# Nanobody mutations against a PAAR domain-containing protein

The target was a PAAR domain-containing protein from Pseudomonadota.

Target sequence: MATRYYITLGASTTAGGTVTSASSLLALDGVKVALEGDQVSCPVCGTTGIIGLDGPRLPARHDGRQYALDGDLCLCRCDPPPRLVAVQHLCGQ

Starting nanobody, numbered sequentially along the chain: QVQLVESGGGLVQVGGSLRLSCVVSGSVSSSNILGWYRQAPGKRREMVADIWFDGRADYAGSVKGRFTISRDNAKKTSYLQMNNVKPEDTGVYYCRLIITESYWGQGTQVTVSS

Co-folded model of the target and the binder:
């Protein structure tokens, strides 16, 4: 099974953005895992994006929101939206 | 295929109101942005309003306080309520859907007359 690693607070995007919130209760080495709907900065378009999901994943949820994974979207005004890049490669789905 | 169909455009008097609708058809991720853009003759297409799947909205400064974007996720529809319209609001209004890429509608004309 190919692993898609969890996105944590402070992770980057392919456009140089940064995950700025992480609303789950899961932490990896003291850094919280982000969820769908968490905030992401984008320096290219200047809008504050939110995490959107792309691709299949396990149905686990926190407060009705699924966990963010490597390759998920920064939904900002960029076309196409940038992709999230995991900064840890120990835990995923 | 993903398609976006705008409706509700037409002639409106200065100070009047008009409501635009955009229906999205086809299979699309629920994690998306719906938006409205406009283009007047001889001008660039400009952002009017965006609404994220969680309901957060953002507006161009020129329409803030006069226009309201909303969405109904169950109907896959976005709405643009245009109030207190001005001559500079005249143009073709386009619906935009952002997911892994952007999709655009064909546009609906809004003409503000005195």
């Amino acid at each position: 099974m190919a692993t898609r690693y969890y996105i944590t607070l402070g992770a980057s995007t392919t456009a140089g953005g940064t995950v700025t919130s992480a609303s789950s209760l899961l932490a990896l080495d003291g850094v919280k895992v982000a969820l769908e709907g968490d905030q992401v900065s984008c320096p290219v378009c200047g809008t504050t994006g939110i995490i959107g999901l792309d691709g299949p994943r396990l149905p686990a949820r926190h407060d009705g929101r699924q966990y963010a994974l490597d390759g998920d979207l920064c939904l900002c005004r960029c076309d196409p939206p940038p992709r999230l890049v995991a900064v840890q490669h120990l835990c995923g789905q | 295929q993903v398609q976006l169909v705008e409706s509700g455009g037409g002639l409106v008097q200065v100070g009047g109101s008009l409501r635009l609708s955009c229906v999205v058809s086809g299979s699309v991720s629920s994690s998306n942005i719906l938006g409205w853009y406009r283009q007047a003759p001889g001008k660039r297409r400009e952002m009017v309003a965006d609404i994220w799947f969680d309901g957060r909205a953002d507006y161009a400064g020129s329409v803030k306080g006069r226009f309201t974007i909303s969405r109904d996720n169950a109907k896959k529809t976005s709405y643009l309520q245009m109030n207190n319209v001005k001559p500079e609001d005249t143009g073709v209004y386009y619906c935009r859907l952002i997911i892994t890429e952007s999709y655009w509608g064909q546009g609906t004309q809004v003409t503000v007359s005195s």

All structures and effects described here came from computational prediction, and none was confirmed by experiment.

## Serines in CDR3 and CDR1

The first variant carried S102D in the binder's CDR3. In the starting design, Ser102 hydrogen-bonded to the target's Asp79 through both its backbone and its side chain. The mutation was expected to hurt binding greatly, so the starting design remained the current lead. The variant could not be placed on the target with confidence. A likely reason is that aspartate replaced a hydrogen-bond donor with a negative charge, right beside another carboxylate.

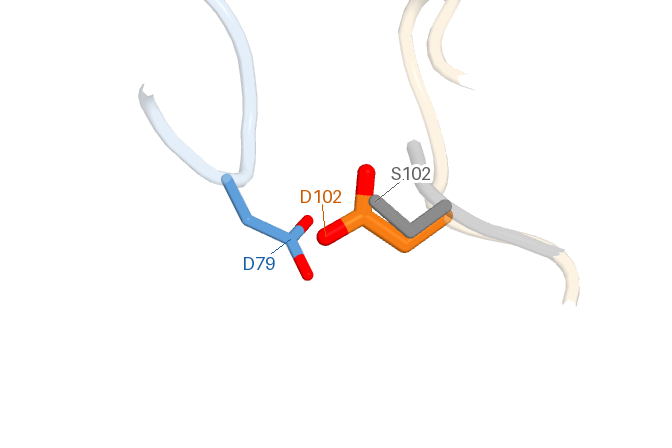
S102D near the target's Asp79, with the variant laid onto the earlier pose, the old side chain in gray, the new one in orange and target residues in blue. Throughout, dashed lines are the polar contacts of just the one model drawn; the text goes by what most predictions agree on, which may be fewer bonds.

S31Y changed a CDR1 serine that hydrogen-bonded to the target's Glu36 and the backbone of Leu53, and also rested against Gly52. This mutation was expected to help, and the variant became the current lead. Tyr31 packed against the target's Glu36, Gly37 and Arg65. Glycine leaves the backbone exposed, which probably gave the flat ring a surface to lie on.

The surrounding contacts shifted too. The binder's Ser29 now hydrogen-bonded to Glu36, its Trp52 moved a hydrogen bond from the backbone of Leu75 to that of Thr48, its Phe53 traded Glu36 for Gly37, and its Ile33 left Cys76. The benefit may have come from this resettling as well as from the ring itself.

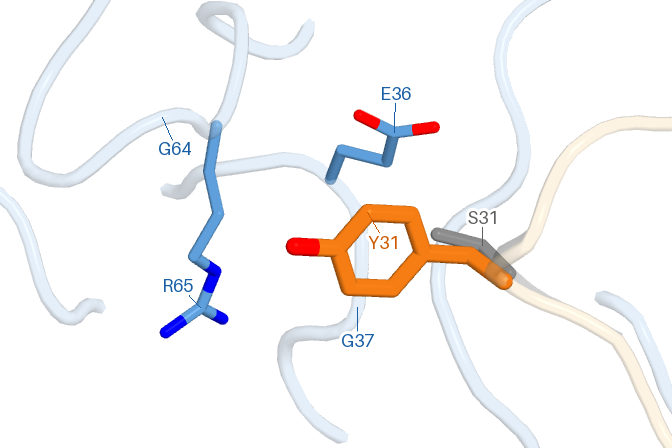
S31Y with the target's Glu36, Gly37, Gly64 and Arg65, the old binder laid onto the new pose.

## Arginines and hydroxyl groups across the loops

In the current lead, Arg96 of CDR3 hydrogen-bonded to the backbone of the target's Arg77, whereas in the starting design it had formed a salt bridge with Asp79. Replacing it through R96L was expected to hurt severely, and the mutation was dropped. No reliable binding arrangement emerged. Leucine's side chain cannot donate a hydrogen bond, and it offers no positive charge to a target loop that carries an aspartate.

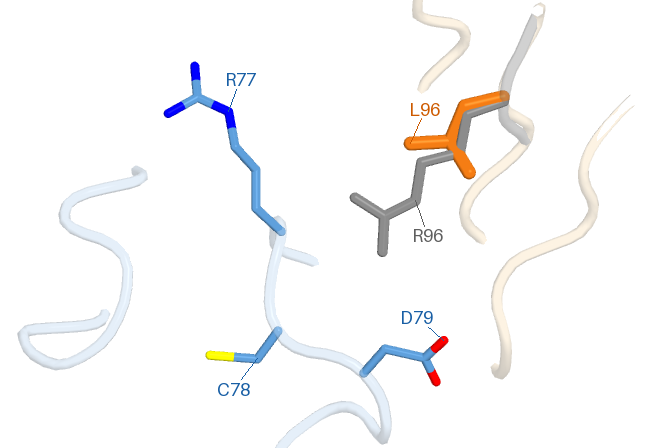
R96L with the target's Arg77, Cys78 and Asp79, the variant laid onto the earlier pose.

R56Q altered an arginine in CDR2, which lay against the target's Thr48 and hydrogen-bonded to its backbone. The variant was expected to bind far less well than the current lead and was set aside. Its position on the target was uncertain. Glutamine can donate hydrogen bonds, but it is shorter and uncharged, so it may have been unable to hold this strand as arginine did.

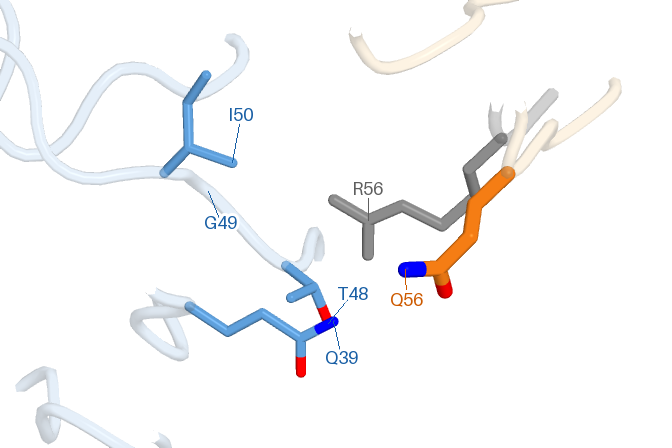
R56Q with the target's Gln39, Thr48, Gly49 and Ile50.

The binder's Thr100, in CDR3, sat against the target's Leu73, and T100M put a longer, flexible side chain there. The change was expected to hurt, and threonine stayed. Met100 kept the Leu73 contact and reached the target's Asp54, while the binder's Trp52 gained packing on Thr48. More contact therefore did not make a better design, perhaps because a largely nonpolar side chain is a poor neighbor for aspartate.

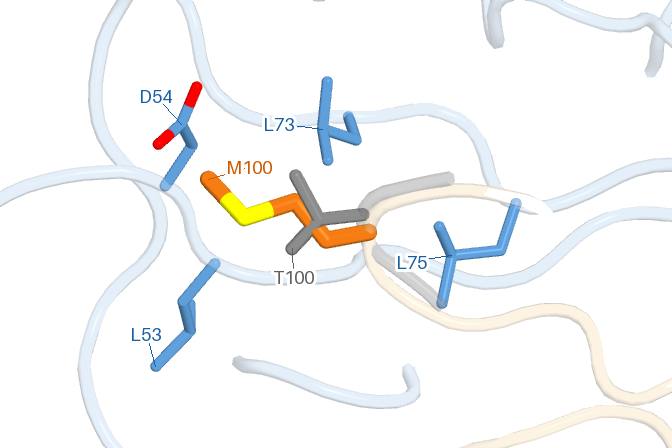
T100M with the target's Leu53, Asp54, Leu73 and Leu75.

R96N returned to the binder arginine that bonded to the backbone of the target's Arg77, this time with a polar replacement. It was expected to hurt a great deal, leaving the current lead unchanged. The prediction did not settle on a trustworthy complex. Since asparagine can donate hydrogen bonds, polarity alone seemed insufficient, and arginine's reach or charge probably mattered.

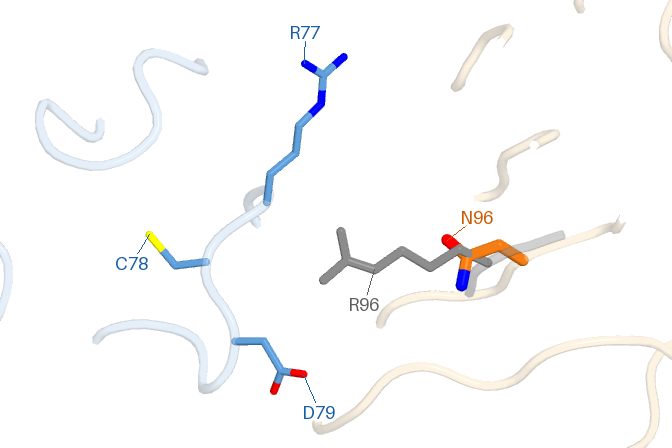
R96N with the target's Arg77, Cys78 and Asp79.

In CDR1, S29H replaced the serine that hydrogen-bonded to the target's Glu36. A large loss of binding was expected, and the variant was not kept. His29 packed on the target's Leu53 and made no bond to Glu36. Elsewhere, the binder's Phe53 lost Gly37 and Ile50, and its Trp52 switched from the backbone of Thr48 back to that of Leu75. The binder's Ile33 regained Cys76, and its Ser102 regained a hydrogen bond to Asp79. The bulkier residue seemed to undo much of the arrangement that had arrived with Tyr31.

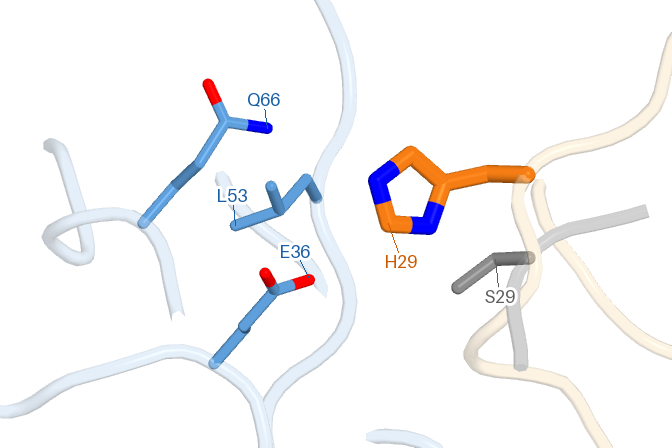
S29H with the target's Glu36, Leu53 and Gln66.

## CDR2 and the target's central patch

W52F reduced the size of an aromatic residue in CDR2. Trp52 packed on the target's Thr47 and Ile50 and hydrogen-bonded to the backbone of Thr48. The mutation was expected to help, and this variant took over as the current lead, carrying Tyr31 with it. Phe52 lay along the target's Thr47, Thr48 and Gly49. Its ring cannot donate the hydrogen bond that tryptophan had made, so a closer fit against the glycine-containing strand apparently outweighed that loss.

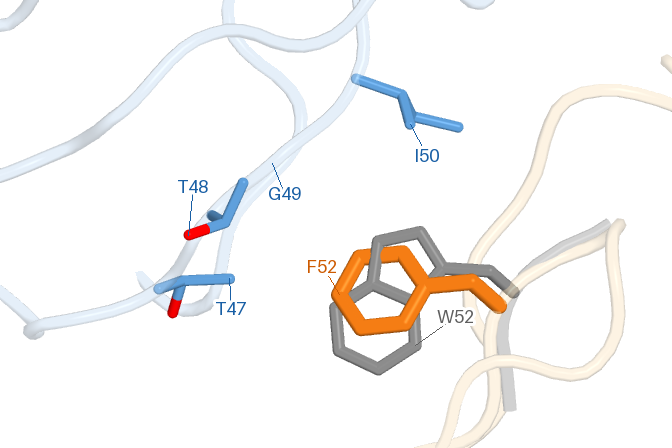
W52F with the target's Thr47, Thr48, Gly49 and Ile50.

Nearby in CDR2, Asp50 packed against the target's Arg77 and formed a salt bridge with it. D50R reversed the charge. That was expected to hurt badly, and aspartate was retained. The variant had no dependable placement on the target. Most likely, an attractive pair had become a repulsive one, with a much longer side chain to accommodate as well.

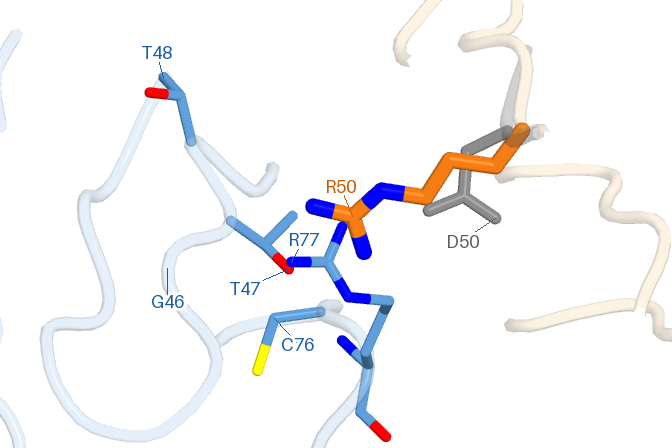
D50R with the target's Gly46, Thr47, Thr48, Cys76 and Arg77, the variant laid onto the earlier pose.

I98W enlarged a CDR3 residue that, in the current lead, rested on the target's Leu75. It was expected to hurt binding sharply and was not carried forward. The modelled complex was too uncertain for new contacts to be assigned. Both side chains are hydrophobic, so shape is the likelier explanation: a broad, rigid indole may not fit where isoleucine met leucine.

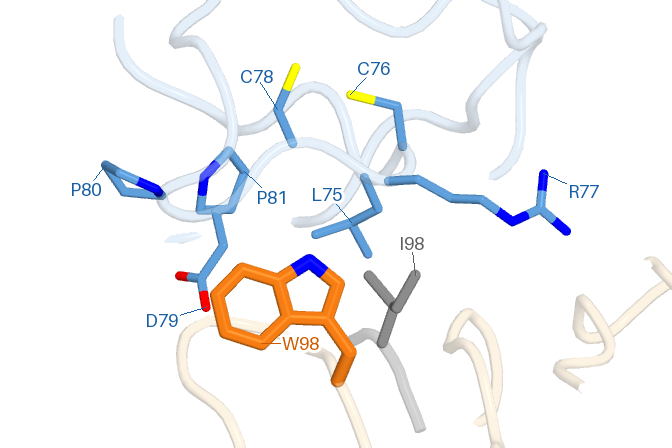
I98W with the target's loop and strand residues from Leu75 through Pro81.

## CDR3 along the target's leucines and Arg77 loop

The next variant combined T100A and S102D. The binder's Thr100 packed on the target's Leu73, while Ser102 by now only grazed Asp79. Together the mutations were expected to hurt, and the pair was discarded. Ala100 made only faint contact with the target's Leu53, Leu73, Leu75 and Pro81, and Asp102 brought a negative charge close to Asp79. Repulsion was a plausible cause, given the earlier result with S102D alone, although this variant could not separate the two changes.

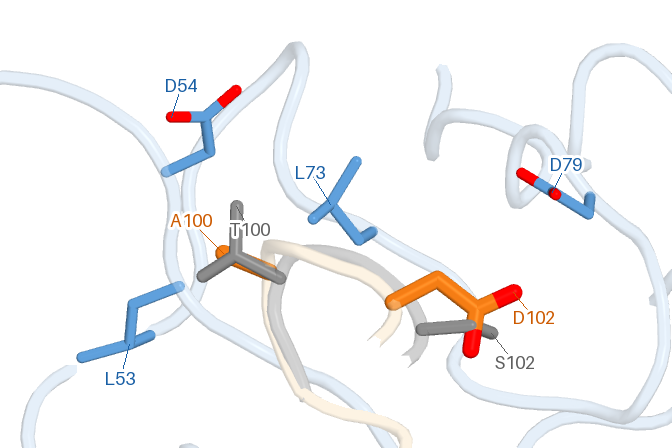
T100A and S102D with the target's Leu53, Asp54, Leu73 and Asp79.

Another variant paired I99T with T100A. The binder's Ile99 just brushed the target's Leu75, and Thr100 still lay against Leu73. This combination was expected to help, and both mutations entered the current lead. Thr99 remained at the fringe of Leu75, while Ala100 lightly touched Leu53, Leu73, Leu75 and Pro81. The contacts did not explain the gain. Smaller side chains may have let CDR3 settle more comfortably, but neither mutation was tested alone, so the credit belonged to the pair.

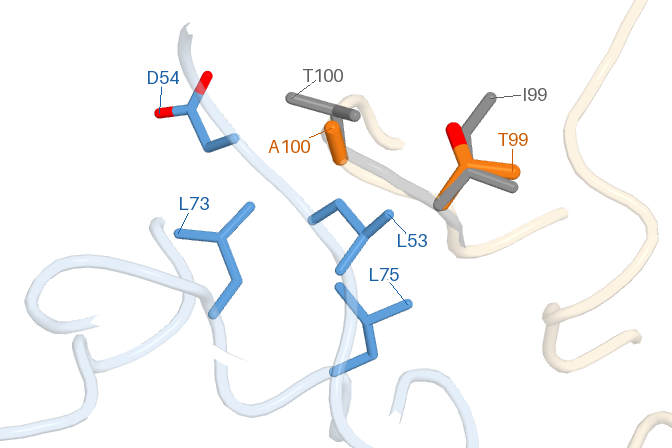
I99T and T100A with the target's Leu53, Asp54, Leu73 and Leu75.

R96Y put an aromatic ring in place of the binder's Arg96, which still hydrogen-bonded to the backbone of the target's Arg77. The mutation was expected to hurt substantially, and arginine stayed. Tyr96 scarcely reached Arg77, and the hydrogen bond was gone. Leucine, asparagine and tyrosine had all fared poorly here despite their different sizes and polarities, which pointed to a need for arginine's long, positively charged donor group.

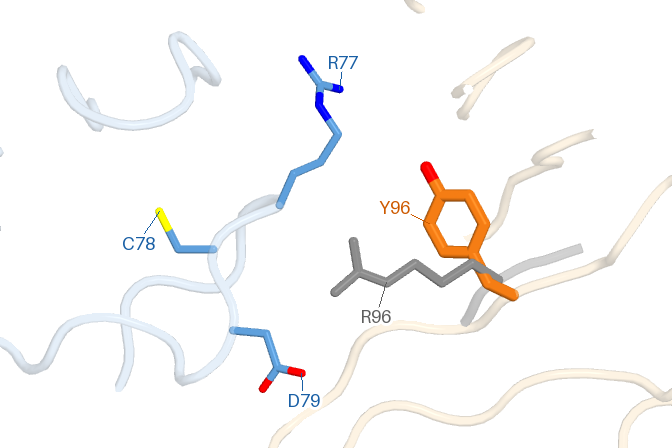
R96Y with the target's Arg77, Cys78 and Asp79.

## CDR1 and its neighboring loops

Y31P and A100P introduced prolines into CDR1 and CDR3 together. Tyr31 had packed on the target's Glu36, Gly37 and Arg65, and Ala100 had only skimmed Leu53, Leu73, Leu75 and Pro81. The double mutation was expected to hurt, so the current lead stood. Pro31 packed on the target's Gly37 and Ile50, and Pro100 on Leu73 and Leu75. Meanwhile, the binder's Ser29 lost its bond to Glu36, and its Phe52 lost Thr47. Removing the tyrosine ring may have cost more than the new packing returned, but either proline could also have constrained its loop unfavorably.

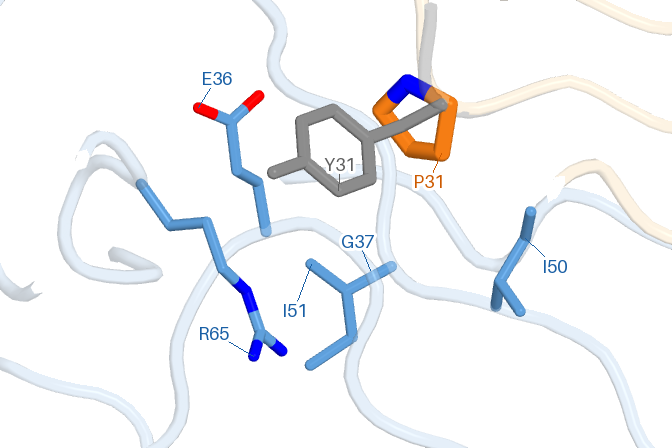
Y31P with the target's Glu36, Gly37, Ile50, Ile51 and Arg65.

T99F enlarged the CDR3 threonine that lay at the edge of the target's Leu75. The variant was expected to bind much more weakly and was rejected. Phe99 made no more than glancing contact with Leu75, so the contacts gave no clear reason for so large an effect. The ring may have disturbed the binder's own loop without gaining anything from the target.

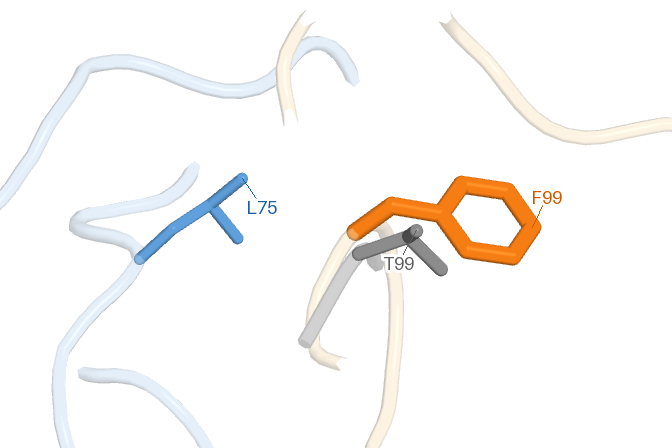
T99F with the target's Leu75.

A100S added a hydroxyl to the CDR3 alanine that loosely bordered the target's Leu53, Leu73, Leu75 and Pro81. It was expected to make little difference, and alanine was kept. Ser100 had the same light contacts. Set beside the methionine result, this suggested that the position accepted a small side chain whether or not it was polar.

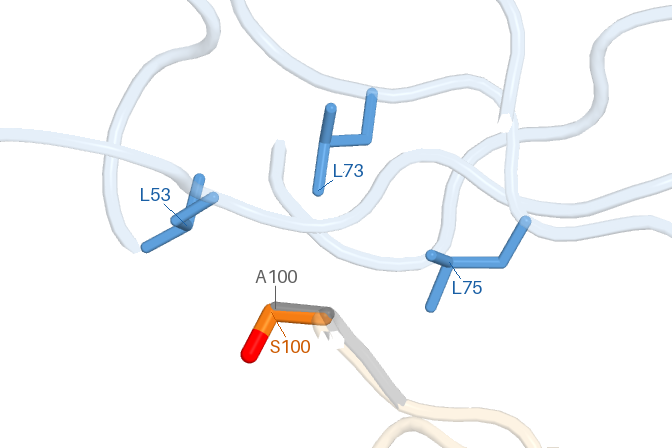
A100S with the target's Leu53, Leu73 and Leu75.

Y31W and F53V changed aromatic residues in CDR1 and CDR2. Tyr31 lay on the target's Glu36, Gly37 and Arg65, and Phe53 on Gly37 and Ile50. This pair was expected to hurt heavily and was not adopted. Trp31 found no stable contact with the target, and Val53 only grazed Ile50. The binder's Ser29 lost its bond to Glu36, and its Ile33 lost Ile50 and Leu75. The binder's Asn32 instead packed on those residues and bonded to the Leu75 backbone. CDR1 appeared to have shifted once neither ring covered Gly37, though the damage could not be assigned to either mutation alone.

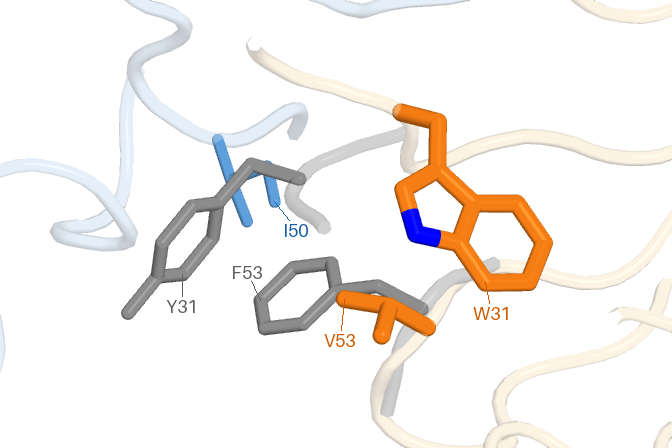
Y31W and F53V with the target's Ile50, the old binder laid onto the new pose.

## The interface as a whole

The best design carried S31Y, W52F, I99T and T100A. It was predicted to bind far better than the starting nanobody, and its interface was modelled with confidence.

Final sequence: QVQLVESGGGLVQVGGSLRLSCVVSGSVSSYNILGWYRQAPGKRREMVADIFFDGRADYAGSVKGRFTISRDNAKKTSYLQMNNVKPEDTGVYYCRLITAESYWGQGTQVTVSS

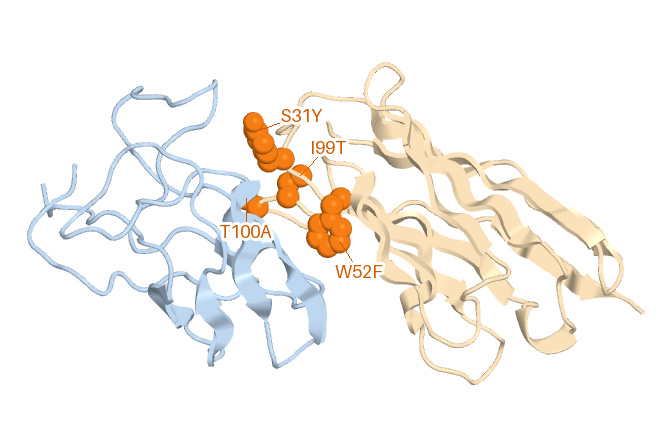
The final complex, with the target in pale blue, the binder in pale orange and the side chains that differ from the start as orange spheres.

The predictions favored single aromatic rings over the target's glycine-containing surfaces. The binder's Tyr31 covered Glu36, Gly37 and Arg65, its Phe52 followed the strand from Thr47 to Ile50, and its Phe53 bridged Gly37 and Ile50. Branched aliphatic residues completed this patch, with the binder's Ile33 on Ile50 and Leu75 and its Ile98 on Leu75.

They also favored specific polar partners. The binder's Asp50 supplied a negative charge for the target's Arg77, against which the framework residue Met47 also packed. The binder's Arg56 and Arg96 reached the backbones of Thr48 and Arg77, respectively, and its small Ser29 bonded to Glu36. At binder positions 99 and 100, the preference was for modest side chains: threonine at 99, and alanine or serine at 100.

The predictions argued against replacing either arginine, placing a positive charge at binder position 50 opposite Arg77, or placing a negative charge at 102 beside Asp79. They also disfavored the bulkier residues tried at binder positions 29, 98, 99 and 100, even where those residues reached new parts of the target.